# Substitutions in a helical minibinder against a GIY-YIG nuclease family protein

The binder covered a surface of strands and adjoining helices, with a hydrophobic center and a largely acidic rim, on a GIY-YIG nuclease family protein from Alphaproteobacteria. All structures and outcomes here came from computation, and no affinity was measured.

Target: MKSEDRKAAVAAYKERKVEAGIYAVRCTASDQLWIGSAPDLSTIRNRLWFTLQQGRNSHRSLQEAWTAHGSETFTFEVIDRLTDDDASSSSRVAALRSLHAEWIEEMNGIRI

Starting binder, 64 residues: NLSRFKRFIFRILYRQFLRQFNRYFRRELKKMSKKEREKAAERYEKIFKLIKRIFEEIFERLLQ

Modelled complex:
């Protein structure tokens, strides 16, 4: 493997589009709904599922429901994505925070 | 449980639909002059109110 090939692969990875957005986690057994945000939607499900499976997720209500009802009762959906229009008047962090709050209110979900 | 799942999915789709319509109309408004923009914005608001009323009616009738 030539050094220039590795540099090209790293550069391509760094230039990949990172999509921020809002996701919903639902437990079908308890009918609980958690609404979260992520600066990188491509990684959040794996990180959540990994920590939940290990019993070490920091969101107490989510971890308790997972432990009580089992992973098979849980679903994950991306429900919105942050766009350039959303960030036109504010920073991406502030825009994501605002979008997150809107979805929590709309769905009456638990903040995570 | 199927009824609760349908209400959950419908609410997500409804909110996403409204967001996409708002994004589309904001883009179209930016292409217009200030004079045209005022007229179009008023028309878009009426359309959004109508869409909201229709979706609320569908929600009550279909997903009880």
């Amino acid at each position: 493997m030539k050094s220039e090939d590795r540099k090209a692969a790293v550069a391509a990875y760094k230039e990949r589009k990172v999509e921020a957005g809002i996701y919903a986690v639902r437990c079908t057994a308890s009918d609980q709904l958690w609404i979260g945000s992520a600066p990188d939607l491509s990684t959040i499900r794996n990180r959540l599922w990994f920590t939940l499976q290990q019993g070490r997720n920091s969101h107490r209500s989510l971890q308790e429901a997972w432990t009580a009802h089992g992973s098979e009762t849980f679903t994950f959906e991306v429900i919105d994505r942050l766009t350039d229009d959303d960030a036109s008047s504010s920073s991406r962090v502030a825009a994501l925070r605002s979008l997150h709050a809107e979805w929590i209110e709309e769905m009456n979900g638990i903040r995570i | 449980n199927l009824s609760r799942f349908k209400r959950f999915i419908f609410r997500i789709l409804y909110r996403q639909f409204l967001r996409q319509f708002n994004r589309y109309f904001r883009r179209e408004l930016k292409k217009m002059s200030k004079k045209e923009r005022e007229k179009a914005a008023e028309r878009y608001e009426k359309i959004f109110k109508l869409i909201k009323r229709i979706f609320e009616e569908i929600f009550e009738r279909l997903l009880q």

The binder's first helix lay across the target's hydrophobic Ala24, Leu33, Ile79, Trp103 and Met107, with arginines reaching the surrounding carboxylates. Each mutant was compared with the working design, the best so far. Substitutions always refer to the binder.

## The acidic rim and hydrophobic center

The first mutant combined Arg27Glu and Lys30Glu. Arg27 had formed a salt bridge with target Asp85, while Lys30 had no stable partner. Predicted binding was weaker, and the binder could not be placed reliably. Added negative charge near an acidic surface was a plausible cause.

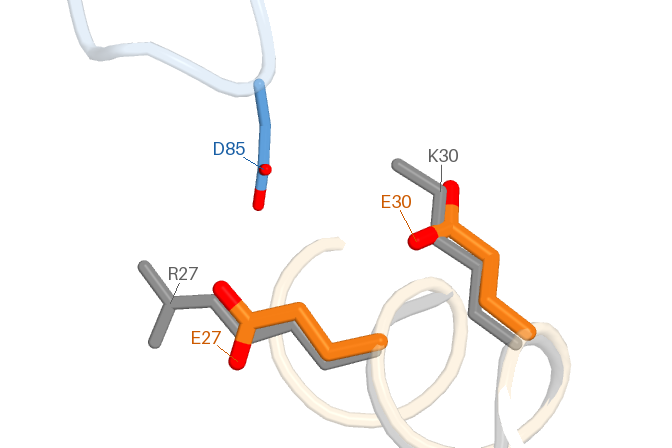
Arg27Glu and Lys30Glu overlaid on the earlier pose near Asp85, with old side chains gray, new ones orange and target residues blue. Each close-up shows one of several predicted models, with close polar atoms joined by dashes; the text goes by what most predictions agree on, which may be fewer bonds.

Phe8Val and Arg11Lys came next. Phe8 had nestled against target Ala24, Arg26, Leu33 and Met107; Arg11 had paired with target Glu106 and rested on Met107. The pair was predicted to be damaging, leaving the pose uncertain. Valine may have underfilled the patch, or lysine may have replaced arginine poorly.

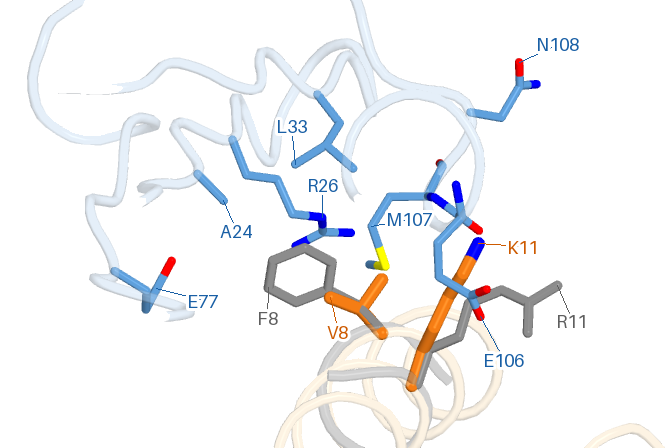
Phe8Val and Arg11Lys overlaid on the earlier pose near target Arg26, Leu33, Glu106 and Met107.

Arg4Gln, Phe5Gln, Phe8His and Arg19His were tried together. Besides Phe8, these replaced Arg4's salt bridge to target Asp31, Phe5's glancing contact with target Arg26, and Arg19, which bridged target Asp80 and Asp86 beside Leu99. Predicted binding weakened, with no dependable pose. Lost charge and a more polar ring at position 8 could both have contributed.

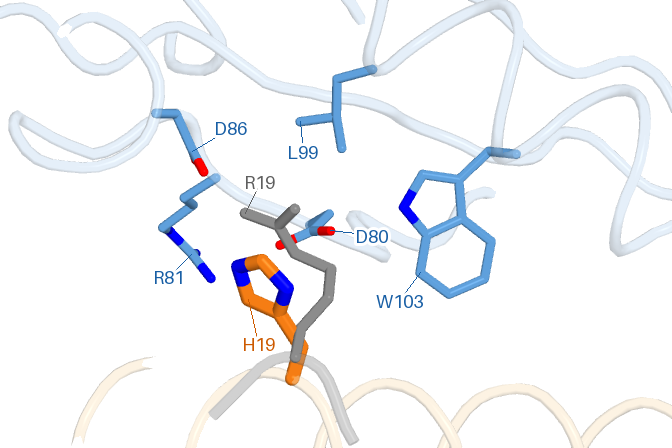
Arg19His overlaid on the earlier pose near target Asp80, Asp86 and Leu99.

Phe8Leu with Arg19Gln again altered the ring on the hydrophobic patch and the arginine between the target's aspartates. This was predicted to be damaging, and the binding mode was unresolved. Leucine lacks a flat aromatic face and glutamine cannot form salt bridges, so either might have been responsible.

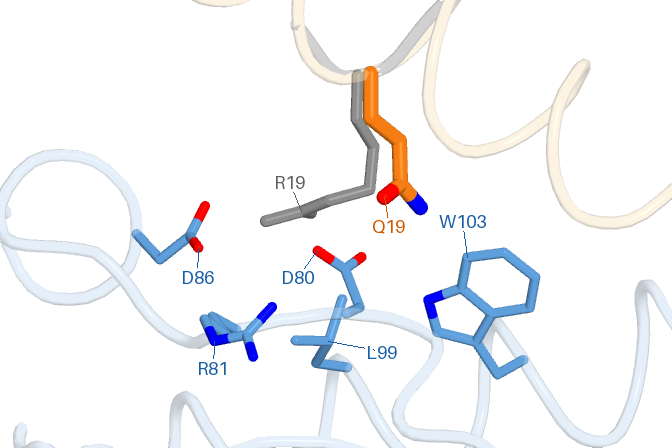
Arg19Gln overlaid on the earlier pose near target Asp80, Asp86 and Leu99.

Arg23Tyr and Arg27Asn replaced side chains that had met target Thr83 and Asp85, respectively. The mutant had weaker predicted binding and no trustworthy placement. Removing positive charge beside the acidic rim probably cost attraction.

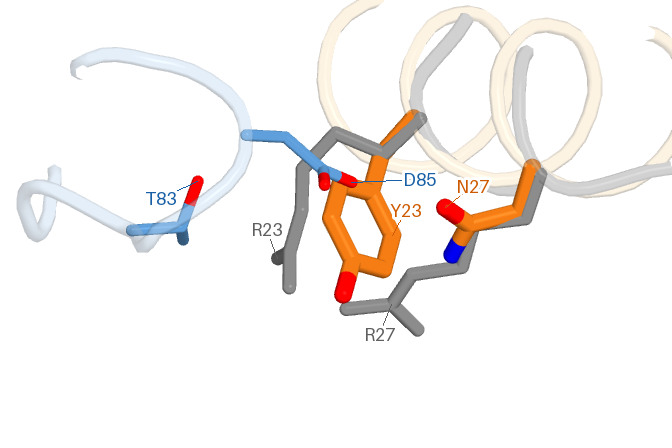
Arg23Tyr and Arg27Asn overlaid on the earlier pose near target Thr83 and Asp85.

## The strand face and its surroundings

Phe5Glu and Ile9Arg changed residues with little role at the interface: Phe5 had grazed target Arg26, and Ile9 had no lasting contact. The pair was predicted to be advantageous and entered the working design. Glu5 formed a salt bridge with target Arg26, and Arg9 another with target Glu77. Matching these opposite charges likely explained the gain.

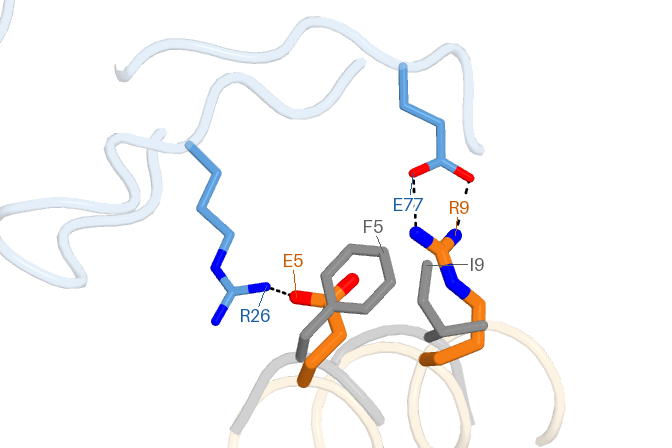
Phe5Glu and Ile9Arg beside target Arg26 and Glu77.

Arg9Lys and Arg11Tyr then altered the partners of target Glu77 and Glu106, with Arg11 also touching Met107. Predicted binding was much weaker, and no reliable pose emerged. Lysine kept its charge, making tyrosine the likelier culprit, though neither was tested alone.

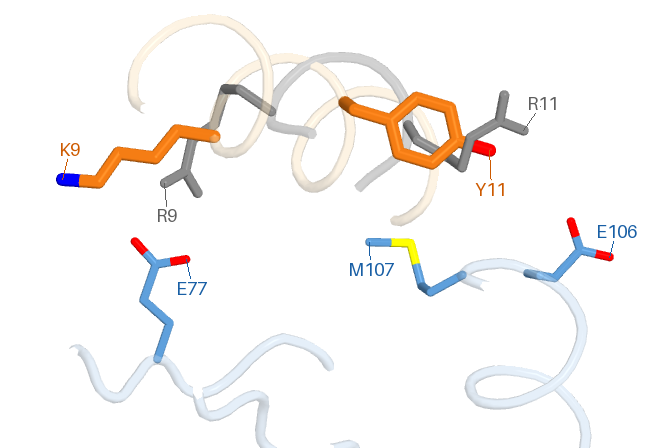
Arg11Tyr and Arg9Lys near target Glu77, Glu106 and Met107.

Arg9Gly was paired with Arg23Tyr, at the contacts with target Glu77 and Thr83. The combination was predicted to be damaging. Gly9 made no stable contact, Tyr23 leaned against target Asp85, and binder Arg11 lost its bridge to Glu106. Beyond the missing salt bridges, glycine may have loosened the helix.

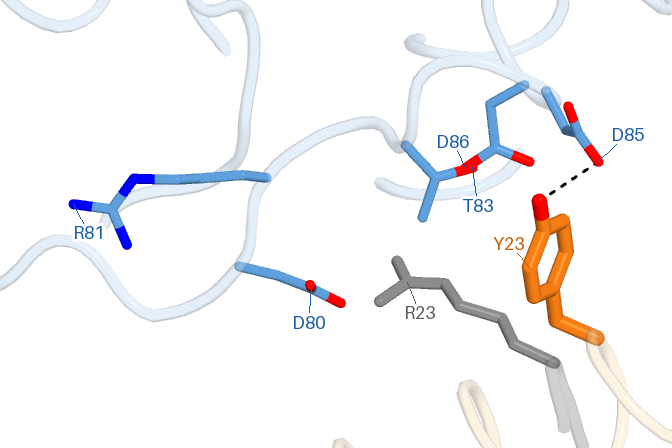
Arg23Tyr near target Thr83, Asp85 and Asp86.

Another mutant carried Phe8Tyr, Tyr14Arg, Arg19Pro and Arg23Pro. Phe8 had covered target Arg26, Leu33 and Met107, and Tyr14 had brushed Glu106. Arg19 had held the target's aspartate pair and Arg81 backbone, while Arg23 touched Thr83. Predicted binding fell. Tyr8 hydrogen-bonded to target Glu77 and Arg14 paired with Glu106, but Pro19 had no steady partner, the binder shifted, and its Ile12 left Trp103 and Met107. Prolines disrupt helical hydrogen bonding and may have outweighed the new contacts.

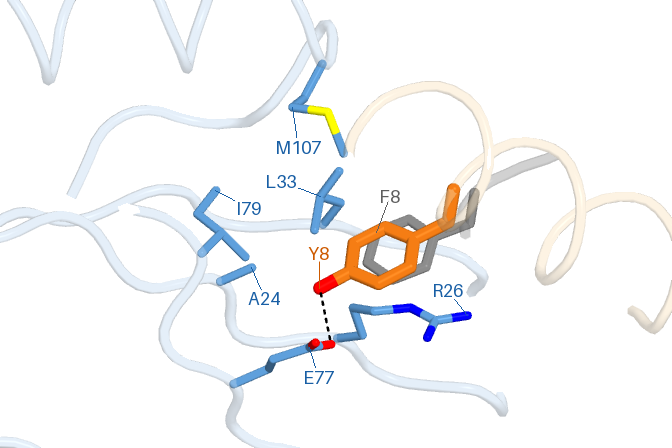
Phe8Tyr among target Ala24, Arg26, Leu33, Glu77 and Met107.

Phe8Leu and Arg27Glu revisited the ring over target Leu33 and the salt bridge to Asp85. Together they were predicted to be damaging. Leu8 retained only target Met107, Glu27 found no partner, and the pose moved, breaking binder Gln16's hydrogen bond to the Ile79 backbone. Loosening widely separated contacts may have let the helix slide.

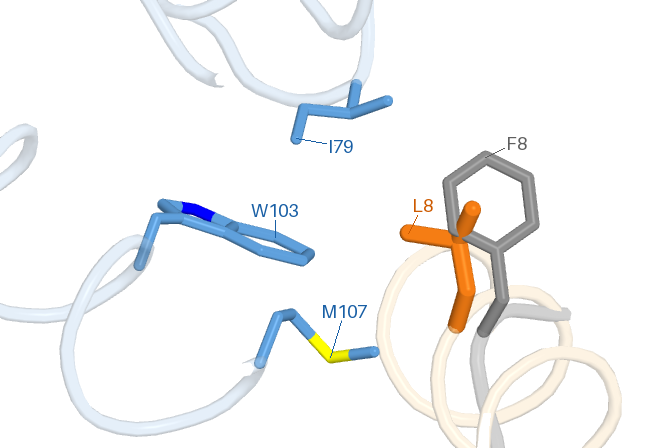
Phe8Leu near target Ile79, Trp103 and Met107, with the old binder overlaid on the new pose.

Glu5Gln and Phe8Met changed neighbors that both met target Arg26, through charge and ring contact respectively. Weaker binding was predicted. Gln5 only skimmed target Asp31, while Met8 kept Arg26 and Leu33 but missed Met107. The lost salt bridge or poorer coverage of the patch could account for this.

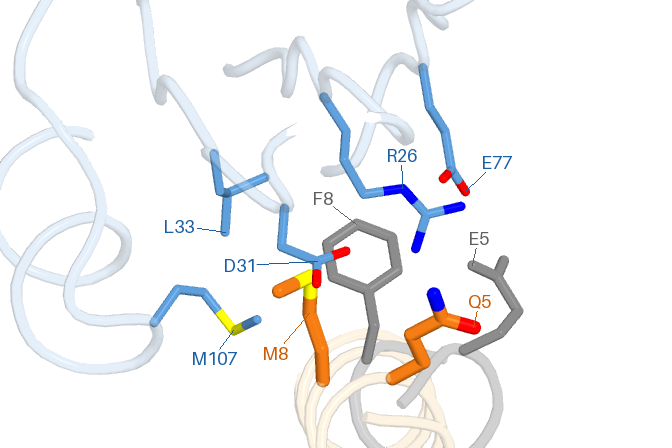
Phe8Met and Glu5Gln near target Arg26, Asp31, Leu33 and Met107.

Asn1Ser, Lys6Leu, Phe8Tyr and Lys34Gly followed. Only Phe8 had steadily touched the target, at Arg26, Leu33 and Met107. Predicted binding was stronger, and all four were carried forward. Tyr8 kept the same partners and the others remained off the interface, so the contacts did not explain the gain.

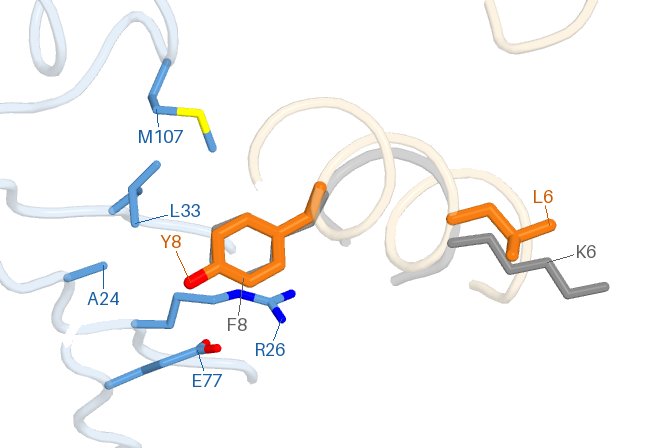
Phe8Tyr and Lys6Leu, with target Arg26, Leu33, Glu77 and Met107.

## Around the target's Trp103 helix

Ile12Val and Arg15Met lay at the center. Ile12 had touched target Ile79, Trp103 and Met107; Arg15 had lain along Trp103 and Glu106 while pairing with Glu102. The substitutions were predicted to be advantageous and were kept. Val12 preserved those hydrophobic contacts, and Met15 stayed against Trp103 and Glu106 without the salt bridge. A nonpolar chain may have suited the tryptophan better, although valine's share was unknown.

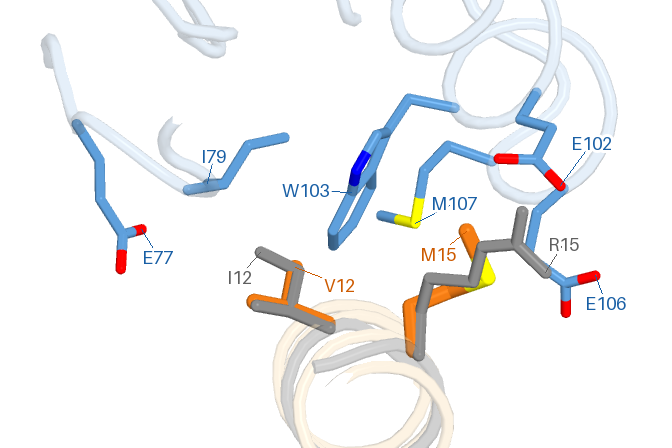
Ile12Val and Arg15Met near target Ile79, Glu102, Trp103 and Met107.

Tyr14Lys and Gln20Ala replaced a ring resting against target Glu106 and a glutamine without a stable partner. Predicted binding strengthened, and this became the working design. Lys14 added a salt bridge to Glu106, a likely benefit, while Ala20 stayed uninvolved but may have favored the helix. Binder Tyr8 also reached target Ala24, and binder Arg9 came close to the like-charged target Arg26.

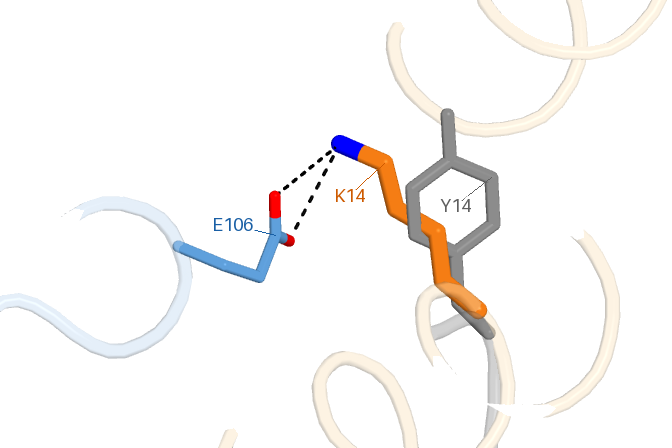
Tyr14Lys beside target Glu106.

## Along the length of the contact helix

Glu5Arg and Arg19Phe changed the partner of target Arg26 and the arginine holding Asp80, Asp86 and the Arg81 backbone. They were predicted to be severely damaging. Arg5 scarcely met the similarly charged Arg26. Phe19 settled against target Leu99, Glu102 and Trp103, and binder Arg23 took over Asp80. These replacements apparently could not offset the disrupted charge pairing.

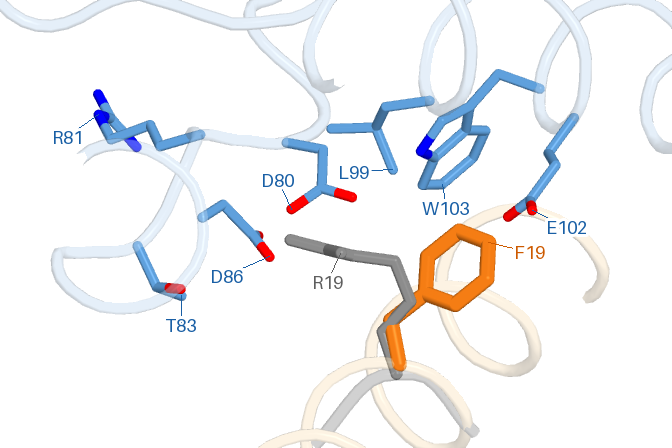
Arg19Phe among target Asp80, Asp86, Leu99, Glu102 and Trp103.

Glu5Met, Arg11Asp, Gln16Arg and Arg27Asp were combined. Glu5, Arg11 and Arg27 had paired with target Arg26, Glu106 and Asp85, while Gln16 had bonded to the Ile79 backbone and touched Trp103. Predicted binding was weaker. Arg16 kept the backbone bond, but those salt bridges vanished, as did binder Arg4's to Asp31. Met5 still touched Arg26 and Asp11 touched Met107. Aspartates facing the acidic rim were a likely liability.

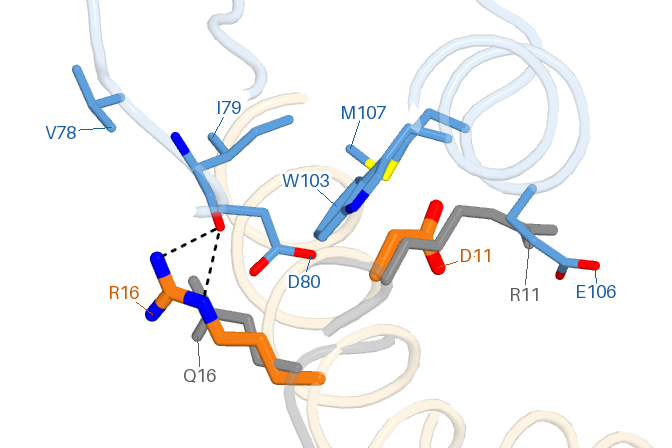
Gln16Arg and Arg11Asp near target Ile79, Trp103, Glu106 and Met107.

Glu5Asp, Met15Gln, Arg19Gly and Arg23Tyr also spanned the helix. Their predecessors had met target Arg26, the surface around Trp103, the aspartate pair, and Thr83 with Asp85, respectively. Far weaker binding was predicted. Asp5 preserved its salt bridge, but Gln15 kept only Trp103, Tyr23 only Thr83, and Gly19 nothing. The binder shifted and its Arg27 lost Asp85. Replacing Arg19 with flexible glycine was probably a major cost.

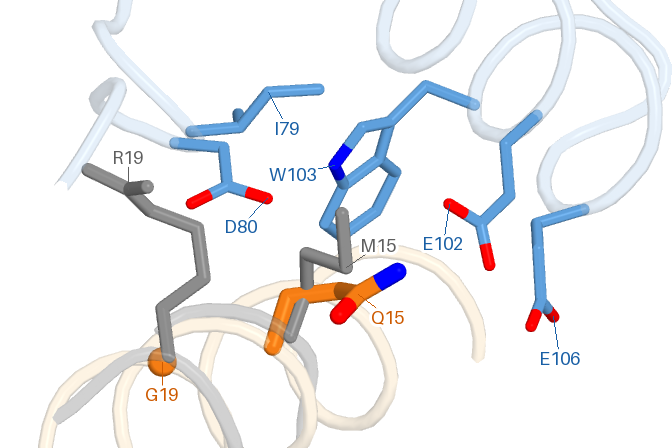
Arg19Gly and Met15Gln near target Asp80, Glu102 and Trp103, with the old binder overlaid on the new pose.

Arg4Ala, Glu5Tyr, Met15Leu and Ile58Leu replaced the salt bridges to target Asp31 and Arg26, the methionine against Trp103, and a noncontacting residue in the second helix. The set was predicted to be tolerated, with no clear gain, and was not adopted. Ala4 and Tyr5 still touched their partners, and Leu15 matched methionine's contacts. New hydrogen bonds from binder Ser1 to target Asp31 may have compensated for the missing bridges.

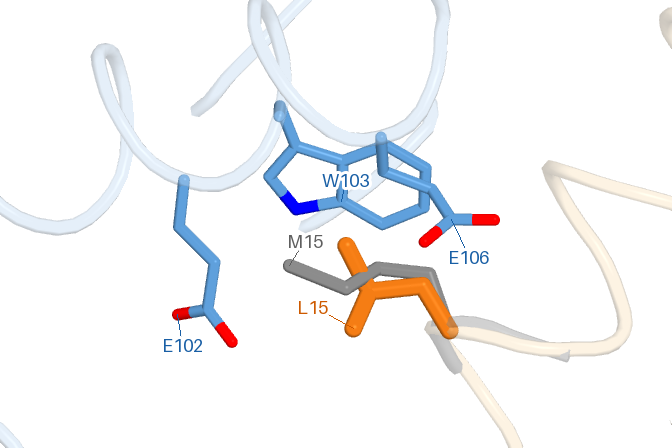
Met15Leu beside target Glu102, Trp103 and Glu106.

## Outside the contact face

Tyr24Phe and Lys46Glu changed a residue in each binder helix, neither in steady contact with the target. Predicted binding was essentially unchanged, and the working design stood. Both replacements stayed off the interface, which probably explained why even a charge reversal mattered little.

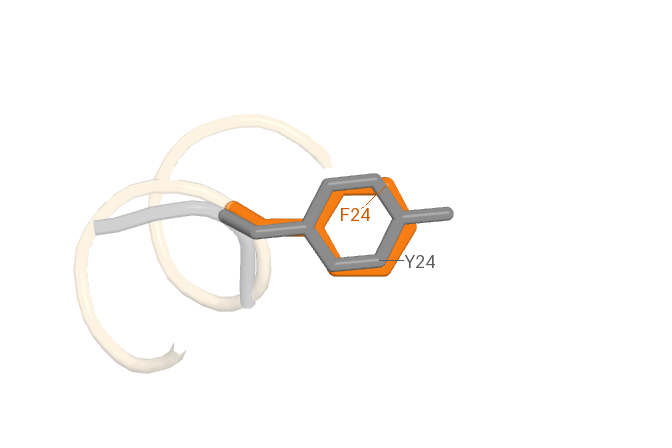
Tyr24Phe, with no target residue near enough to draw.

## What the target wants from a binder

The best design overall was the mutant that added Tyr14Lys and Gln20Ala. It also retained Asn1Ser, Phe5Glu, Lys6Leu, Phe8Tyr, Ile9Arg, Ile12Val, Arg15Met and Lys34Gly. Its predicted binding was much stronger than that of the starting binder, with a confidently modelled interface.

Final binder: SLSRELRYRFRVLKMQFLRAFNRYFRRELKKMSGKEREKAAERYEKIFKLIKRIFEEIFERLLQ

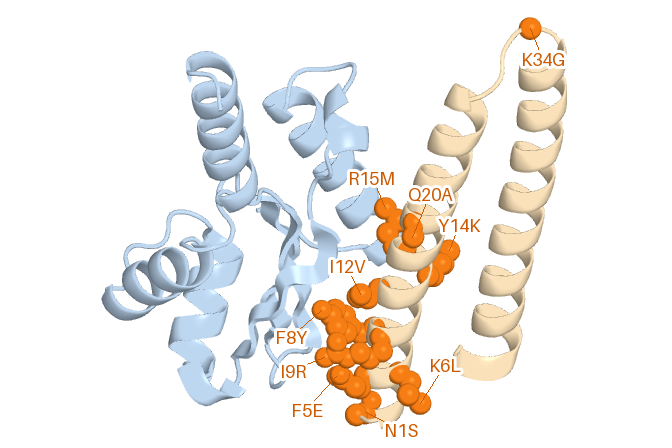
The final complex, with the target pale blue, the binder pale orange and side chains that differ from the start as orange spheres.

At the center, the predictions favored an aromatic ring at binder position 8, over target Ala24, Arg26, Leu33 and Met107; in the best design, tyrosine there also hydrogen-bonded to Glu77. They favored a compact hydrophobic residue at 12 and methionine, or perhaps leucine, at 15, both against target Trp103. Binder Gln16 supplied a hydrogen bond to the target's Ile79 backbone.

Around the rim, they favored positive binder side chains: Arg9 for target Glu77, Arg11 and Lys14 for Glu106, Arg19 for Asp80 and Asp86, and Arg23 and Arg27 near Thr83 and Asp85. Every mutant that replaced Arg19 had weaker predicted binding. Binder Glu5 and Arg4 complemented target Arg26 and Asp31, although those salt bridges proved replaceable in one combination.

The predictions disfavored mutants with acids at binder positions 11 or 27, arginine at 5, smaller or nonaromatic residues at 8, and glycine or proline within the contact helix. Because every mutant combined substitutions, these preferences remained inferences from groups of changes.